Interviewer: How does a small helical protein grip a site made largely of loops, where prolines and aromatic rings lie among charged side chains and exposed backbone? The target is a protein-tyrosine-phosphatase from Micrococcales, and the binder has 66 residues.

Target: MYRILMVCTGNICRSVSAERMLAARLAERGLEGRVRVDSAGISDEEAGSPVYPDTARALAARGYPAGGHVARQVAADWLPERELILAMTERHARALARLAGGDERITDRILLYRGFDPRARAAAGLQRVPAGPAGWDPALDMADPWYGGPAEQERMLDEVEAGLGELLGFIEDRLGGPGDRPD

Starting binder: DDDDDDEKAFEIYAKWLIHMYLNYKKNGGTYDDDDIKFTAKYAGVKNIEKFIKKGKKYIEEYLAAR

Here is the predicted structure of the unmutated complex.
């Protein structure tokens, strides 16, 4: 099982959106039996909460499910159990590294979500994003939509969408894609 | 019962009604009855119209206290 954890602050807007949108794409590709995606927040401030209503509205308008979510704070012992950890911002990645005690086996699995967005990389002046701390560039941050109206929710979902293509390819390569194997 | 479930749902979402109202106002808009209606449907309440009335009153009481 390839396990992916999406991480933002409160687990009610950004990380849950990335979780639900990626899960839908994995199902479309028949990968839901091989890849599991979930989400969490750095903070417990929204622990127990459903998806934020404006986020849920934006997700529903795009055909993604928002129900059944219970926000939760990430625990240190979850990190070794994930093959990939996707932080929404550089600060989230650093908080996860502190939670992991700086263990390079874990921090090498922490990437910024928007590193999978070629336009975000180009705007940041990056051609490639290395794994681990060298790749945690705040130019790749996904801004918090919490303080905005519907347009900020749409911007956030556009940023999630823009990363899905490369992220799916990355996942498939990690699973050993068809035609990569010598016979 | 349905009324108790609707009250629990309202308590969960009431904290965000004010936040959404203030965000919309800050951005030159309004968080109106149709927006509260979406939140009610999303919360799964049985009595949508009662939720809308409570939501409007909750926002009005917040504004009056300021």
């Amino acid at each position: 099982m390839y396990r992916i954890l999406m991480v933002c602050t409160g687990n009610i807007c950004r990380s849950v959106s990335a979780e639900r949108m990626l899960a839908a794409r994995l199902a479309e590709r028949g990968l839901e039996g091989r890849v599991r995606v979930d989400s969490a927040g750095i903070s417990d401030e929204e622990a127990g909460s459903p998806v934020y209503p404006d986020t849920a509205r934006a997700l529903a308008a795009r055909g993604y499910p928002a129900g059944g979510h219970v926000a939760r704070q990430v625990a240190a012992d979850w990190l070794p159990e994930r093959e990939l950890i996707l932080a929404m911002t550089e600060r989230h990645a650093r908080a996860l590294a502190r939670l992991a005690g700086g263990d390079e086996r874990i921090t090498d699995r922490i990437l910024l979500y928007r590193g999978f967005d070629p336009r975000a990389r180009a705007a940041a002046g990056l051609q490639r994003v290395p794994a681990g701390p060298a790749g945690w560039d705040p130019a790749l941050d996904m801004a918090d939509p919490w303080y905005g109206g519907p347009a900020e929710q749409e911007r956030m979902l556009d940023e999630v969408e823009a990363g899905l293509g490369e992220l799916l390819g990355f996942i498939e390569d990690r699973l050993g894609g068809p035609g990569d194997r010598p016979d | 019962d349905d009324d108790d479930d609707d009250e629990k749902a309202f308590e969960i979402y009431a904290k965000w009604l004010i936040h959404m109202y203030l965000n919309y106002k800050k951005n030159g808009g309004t968080y109106d009855d149709d927006d509260i209606k979406f939140t009610a449907k999303y919360a799964g309440v049985k009595n949508i119209e009662k939720f809308i009335k409570k939501g409007k009153k909750y926002i009005e009481e917040y504004l009056a206290a300021r």

Designer: Every structure and outcome here is computed, and none is measured. The binder's first helix lies along the target's Ser49 to Asp54 and the loop from Trp146 to Pro150. Its second helix meets the target around Pro53, Ala56 and Arg57. Each variant is compared with the parent sequence, meaning the best design so far.

Interviewer: Give me a call on these binder replacements: arginine in place of Lys15, glutamine in place of Tyr24, glutamate in place of Asn27 and leucine in place of Phe38. Keep, cut or indifferent?

Designer: Cut; predicted binding worsens greatly. Arg15 retains the salt bridge to the target's Glu46 but loses the hydrogen bond to Ser49. Gln24 still bonds to the target's Asp54, Glu27 gains backbone bonds to Gly149 and Ala151, and Leu38 trades Ala56 for Pro53. The binder's Ile12, Tyr13 and Asn23 also lose contacts, so no single replacement can be blamed.

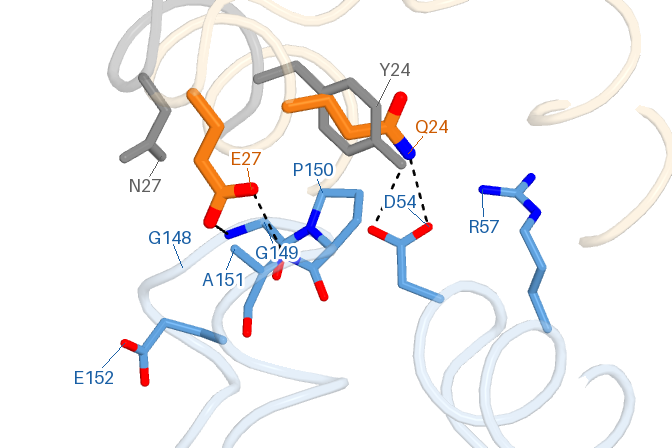
Glutamine in place of Tyr24 and glutamate in place of Asn27 near the target's Asp54, Gly149 and Pro150, with old side chains gray, new ones orange and target residues blue. These views use one predicted model apiece and draw its polar contacts as dashes; the description keeps to bonds found in a majority of the models.

Interviewer: Will the target be bound less tightly with tryptophan in place of His19?

Designer: Yes, less tightly, the prediction says. In the first helix, His19 touches the target's Tyr52 and hydrogen-bonds to Trp146. Tryptophan only leans on Trp146, and the binder's Asn23 loses its bond to the target's Gly148 backbone. The bulky, rigid ring may fit poorly beside this loop.

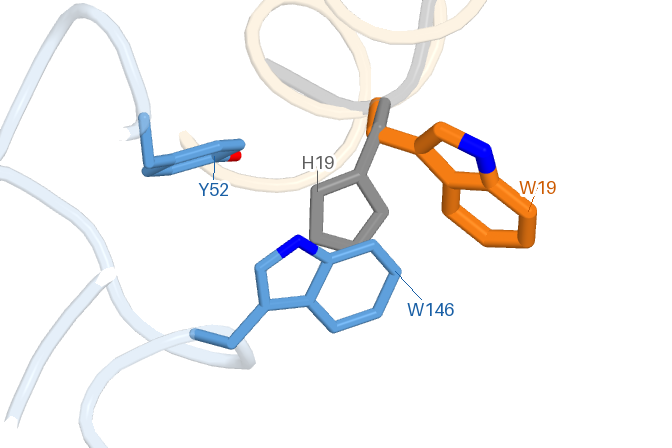
Tryptophan in place of His19, beside the target's Tyr52 and Trp146.

Interviewer: Does phenylalanine in place of the binder's Ile12 weaken or strengthen the grip?

Designer: Neither; the modelled grip is essentially unchanged, so the parent sequence stays. The ring keeps contact with the target's Pro50 and adds Ser49, while the binder's Lys15 and Trp16 give up contacts. Gains and losses may cancel.

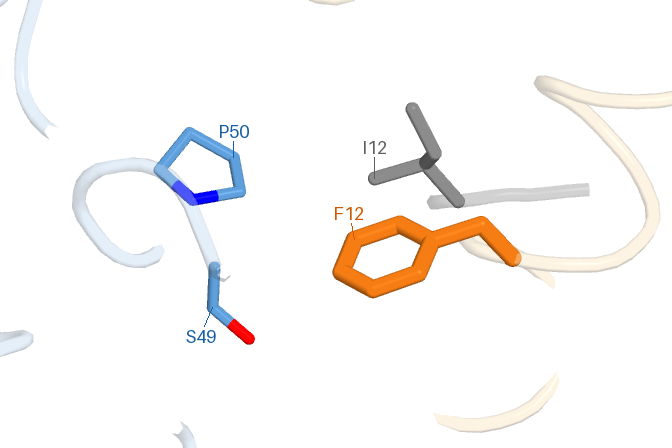
Phenylalanine in place of the binder's Ile12, by the target's Ser49 and Pro50.

Interviewer: What would you expect from glutamate in place of Tyr13, leucine in place of both Lys15 and Asn23, and glutamate in place of Phe38?

Designer: Probably much weaker binding, and no reliable bound arrangement is predicted. Charges replace rings that rested on the target's Pro50, Pro53, Ala56 and Arg57, while leucine side chains cannot supply the polar bonds of Lys15 and Asn23. Any of these mismatches could contribute.

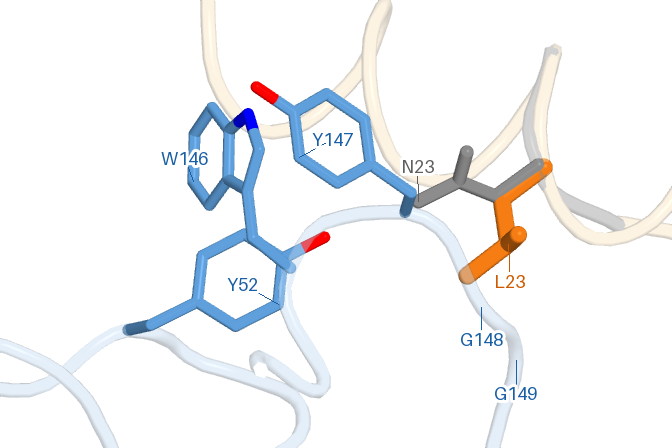
Leucine in place of Asn23, laid onto the parent's pose near the target's Trp146 to Gly149.

Interviewer: What happens to binding with phenylalanine in place of Tyr13, serine in place of Tyr24, proline in place of Asn27 and tryptophan in place of Tyr42?

Designer: It weakens sharply in the prediction, and the binder's placement becomes uncertain. The variant removes the tyrosines that hydrogen-bond to the target's Asp54 and Val51 backbone. Proline could also distort the end of the first helix, but these effects cannot be separated.

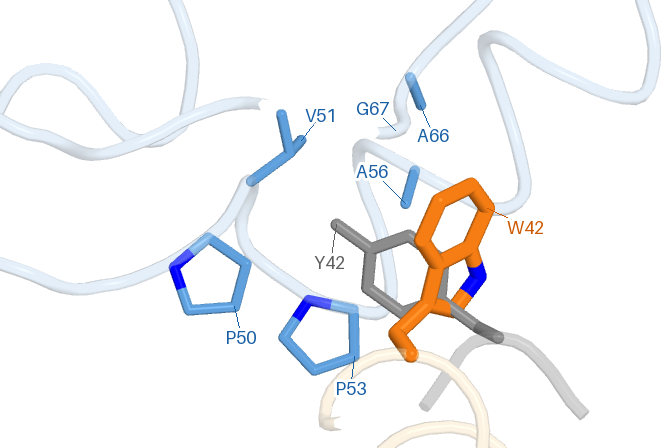
Tryptophan in place of Tyr42, near the target's Val51, Pro53, Ala56 and Ala66.

Interviewer: Might the binder do more poorly with phenylalanine in place of Ile12, valine in place of Tyr13, leucine in place of Trp16 and tryptophan in place of His19?

Designer: Yes, far poorer binding is expected, with no dependable docking. Alone, Phe12 is neutral and Trp19 unfavorable. Removing the rings at 13 and 16 plausibly adds to the damage, since they cover the target's Pro50 and Pro53.

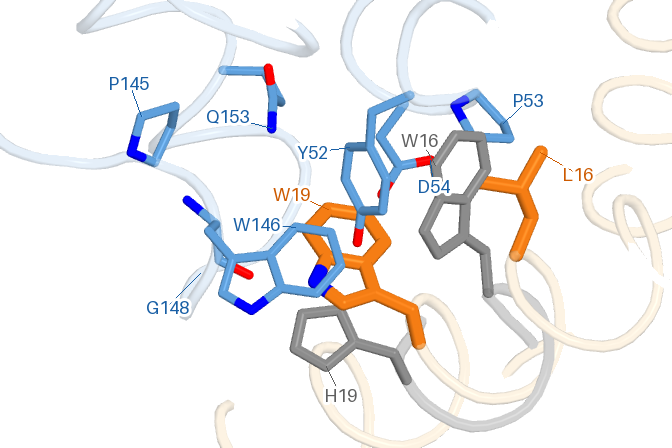
Leucine in place of Trp16 and tryptophan in place of His19, laid onto the parent's pose by the target's Tyr52, Pro53 and Trp146.

Interviewer: Your call on threonine in place of Trp16: keep, cut or indifferent?

Designer: Cut; computed binding falls steeply. Trp16 spans the target's Ile12, Ser49 through Pro53, and Trp146. Threonine reaches only Tyr52 and Pro53, and the binder's neighboring Lys15 loses its links to the target's Glu46 and Ser49. A small polar side chain apparently leaves too much of this surface uncovered.

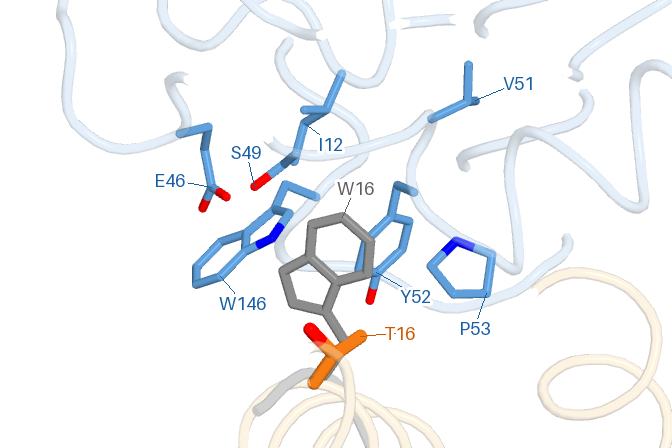
Threonine in place of Trp16, with the target's Ile12, Tyr52, Pro53 and Trp146.

Interviewer: Is the target held less tightly with methionine in place of Ile12, isoleucine in place of Met20, arginine in place of Lys26 and asparagine in place of Tyr42?

Designer: Yes, much less tightly, as modelled. Met12 adds contact with the target's Gly48, but Ile20 no longer reaches Asp54, and Arg26 loses the backbone bond to Tyr147. Asn42 merely grazes the patch where tyrosine lay against the target's Pro53 and bonded to Val51. That loss is a plausible cause, though it isn't isolated.

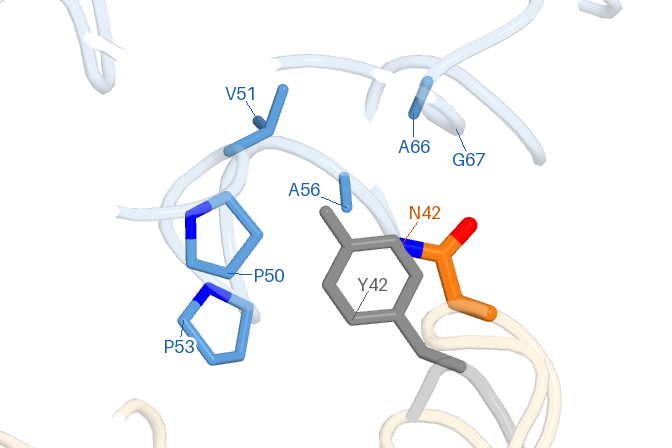
Asparagine in place of Tyr42, near the target's Val51, Pro53 and Ala66.

Interviewer: Is the grip weakened or strengthened by arginine in place of His19, Tyr24 and Lys54, with glutamine in place of Tyr42?

Designer: Weakened, by prediction. Arg19 touches the target's Trp146 without histidine's hydrogen bonds. Arg24 forms a salt bridge with the target's Asp54 but sits near the like-charged Arg57. Gln42 preserves the bond to the target's Val51 backbone yet loses Ala56 and Ala66, so that bond may be only part of tyrosine's job. The binder's position 54, in the third helix, has no lasting target contact.

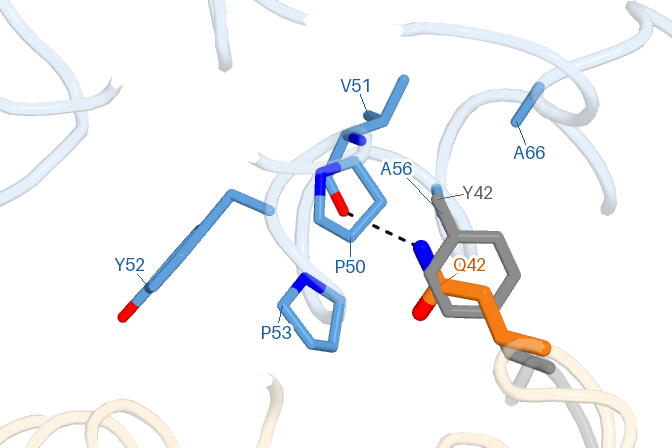
Glutamine in place of Tyr42, by the target's Val51, Pro53 and Ala56.

Interviewer: What do you expect serine in place of Asp35 to do, if anything?

Designer: Probably weaken binding. From the second helix, Asp35 forms a salt bridge with the target's Arg57, which the short, neutral serine scarcely reaches. The binder's Tyr42 gains a bond to the target's Ala66 backbone, seemingly too little compensation.

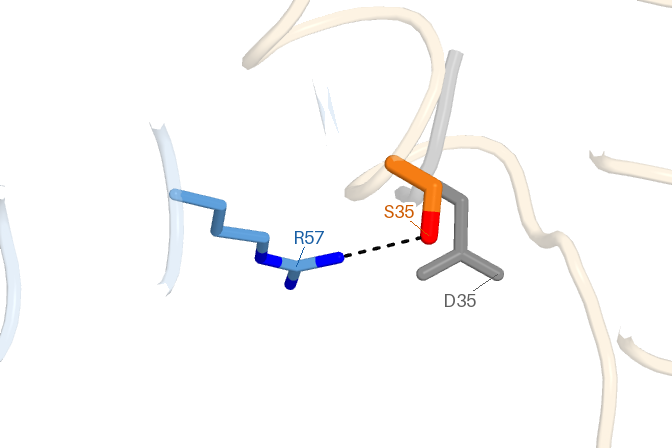
Serine in place of Asp35, opposite the target's Arg57.

Interviewer: What is the effect of phenylalanine in place of Trp16, arginine in place of both His19 and Tyr24, and valine in place of Thr30?

Designer: Predicted binding strengthens, and this becomes the parent sequence. Phe16 preserves most of tryptophan's nonpolar contacts. Arg19 lies along the target's Tyr52, Trp146 and Tyr147, and Arg24 again pairs with Asp54. The binder's Asn23 gains a hydrogen bond to the target's Tyr52, while Val30 sits in a binder loop without steady target contact. Both arginines also appear in a poorer variant, one lacking Tyr42, so the credit belongs to the combination.

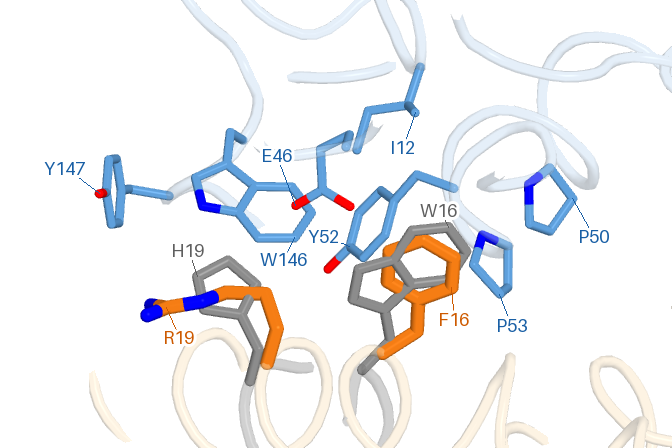
Phenylalanine in place of Trp16 and arginine in place of His19, among the target's Pro50, Tyr52, Trp146 and Tyr147.

Interviewer: Might alanine in place of Gly55 make binding poorer?

Designer: No; the prediction is for better binding, and it is carried forward. Neither residue makes steady contact with the target. The binder's Asp35 is no longer close to the target's like-charged Asp54, and Phe38 leaves Pro53, but contacts offer no clear explanation. Alanine favors helices more than glycine does, so it may steady the third helix.

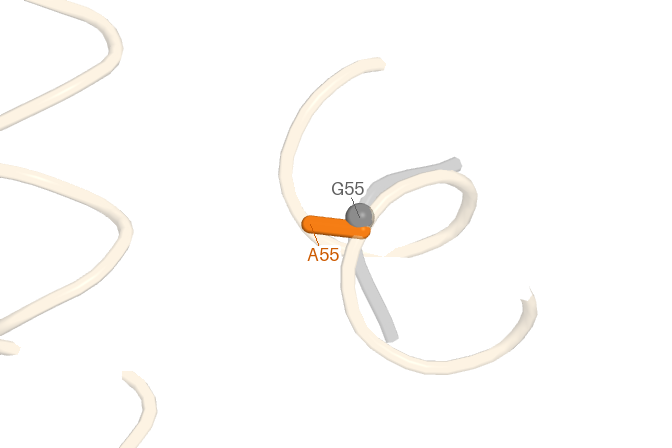
Alanine in place of Gly55, with no target residue close enough to be drawn.

Interviewer: Keep, cut or indifferent on phenylalanine in place of Met20?

Designer: Cut; modelled binding is far worse. Both side chains touch the target's Tyr52, Pro53 and Asp54, and the binder's Asp35 again approaches that Asp54. This hardly explains so large a drop. Perhaps the space suits a flexible, unbranched chain.

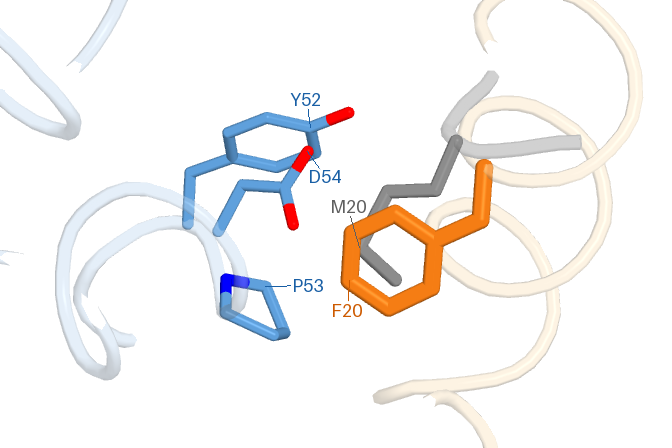
Phenylalanine in place of Met20, against the target's Tyr52, Pro53 and Asp54.

Interviewer: Will the hold be looser with histidine in place of Asn23?

Designer: Yes, much looser in the prediction, with no trustworthy placement. Asparagine's compact amide hydrogen-bonds to the target's Tyr52 and the backbone of Trp146 and Gly148. Histidine is polar too, but its ring probably cannot match that geometry.

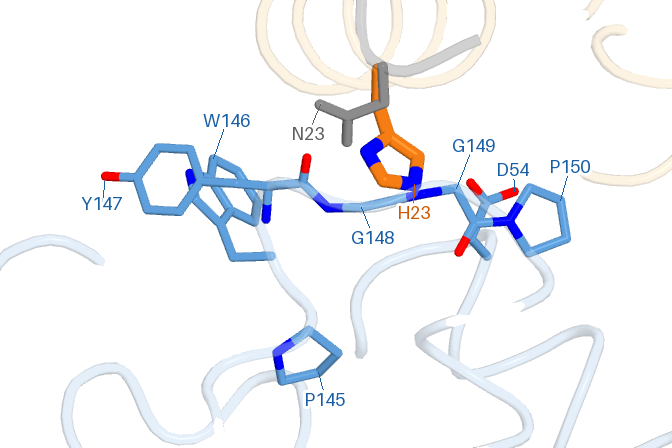
Histidine in place of Asn23, laid onto the parent's pose beside the target's Trp146, Tyr147 and Gly148.

Interviewer: Does phenylalanine in place of Asp35 weaken or strengthen the grip?

Designer: It is predicted to weaken it severely, leaving the bound position unresolved. Like serine, phenylalanine cannot form the salt bridge to the target's Arg57, and its greasy bulk in a charged spot may explain the larger penalty.

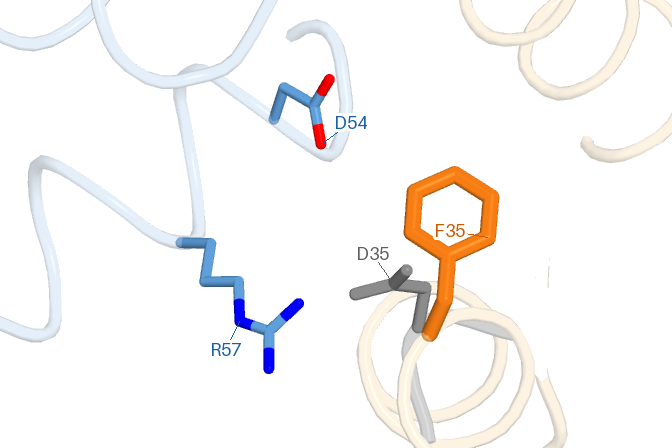
Phenylalanine in place of Asp35, laid onto the parent's pose near the target's Asp54 and Arg57.

Interviewer: And what would you expect of arginine in place of Phe38?

Designer: Probably a large loss of binding. Phe38 rests against the target's Ala56 and Arg57. Arginine loses Ala56 and brings a positive charge beside Arg57, so repulsion likely compounds the poorer packing.

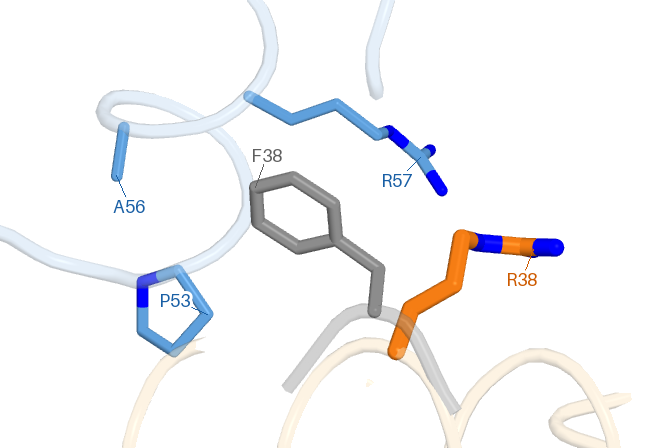
Arginine in place of Phe38, by the target's Pro53, Ala56 and Arg57.

Interviewer: Which design comes out best overall?

Designer: The one carrying Phe16, Arg19, Arg24, Val30 and Ala55. It is predicted to bind better than the starting binder, and its interface is modelled with confidence.

Final binder: DDDDDDEKAFEIYAKFLIRMYLNRKKNGGVYDDDDIKFTAKYAGVKNIEKFIKKAKKYIEEYLAAR

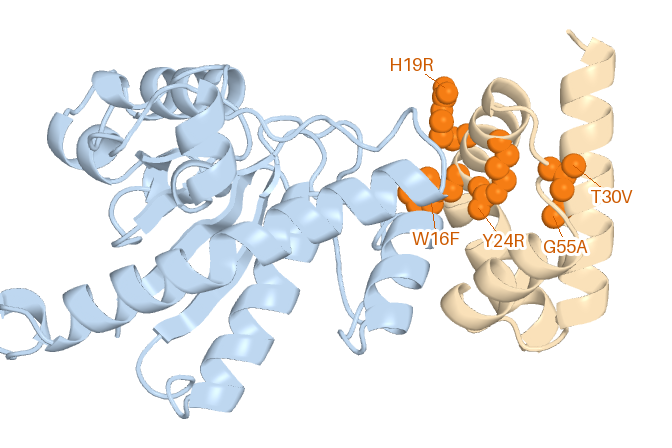
The final complex, with the target pale blue, the binder pale orange and side chains that differ from the start as orange spheres.

Interviewer: So what does this target want from a binder?

Designer: The predictions favor nonpolar cover around the target's Pro50, Tyr52 and Pro53, from an aromatic ring at binder position 16 and methionine at 20. Tyr13 and Tyr42 extend that cover, though neither is tested alone, and position 12 accepts isoleucine or phenylalanine. They favor the binder's Asn23 against the target's loop backbone, Phe38 over Ala56, and Asp35 opposite Arg57. The binder's Lys15 and Arg24 pair with the target's Glu46 and Asp54, and Arg19 lines its aromatic residues, but evidence for these comes from combinations. Away from the interface, alanine beats glycine at 55.

In the binder, the predictions argue against a small polar residue at 16, tryptophan at 19, phenylalanine at 20, histidine at 23, losing the negative charge at 35, and a positive charge at 38.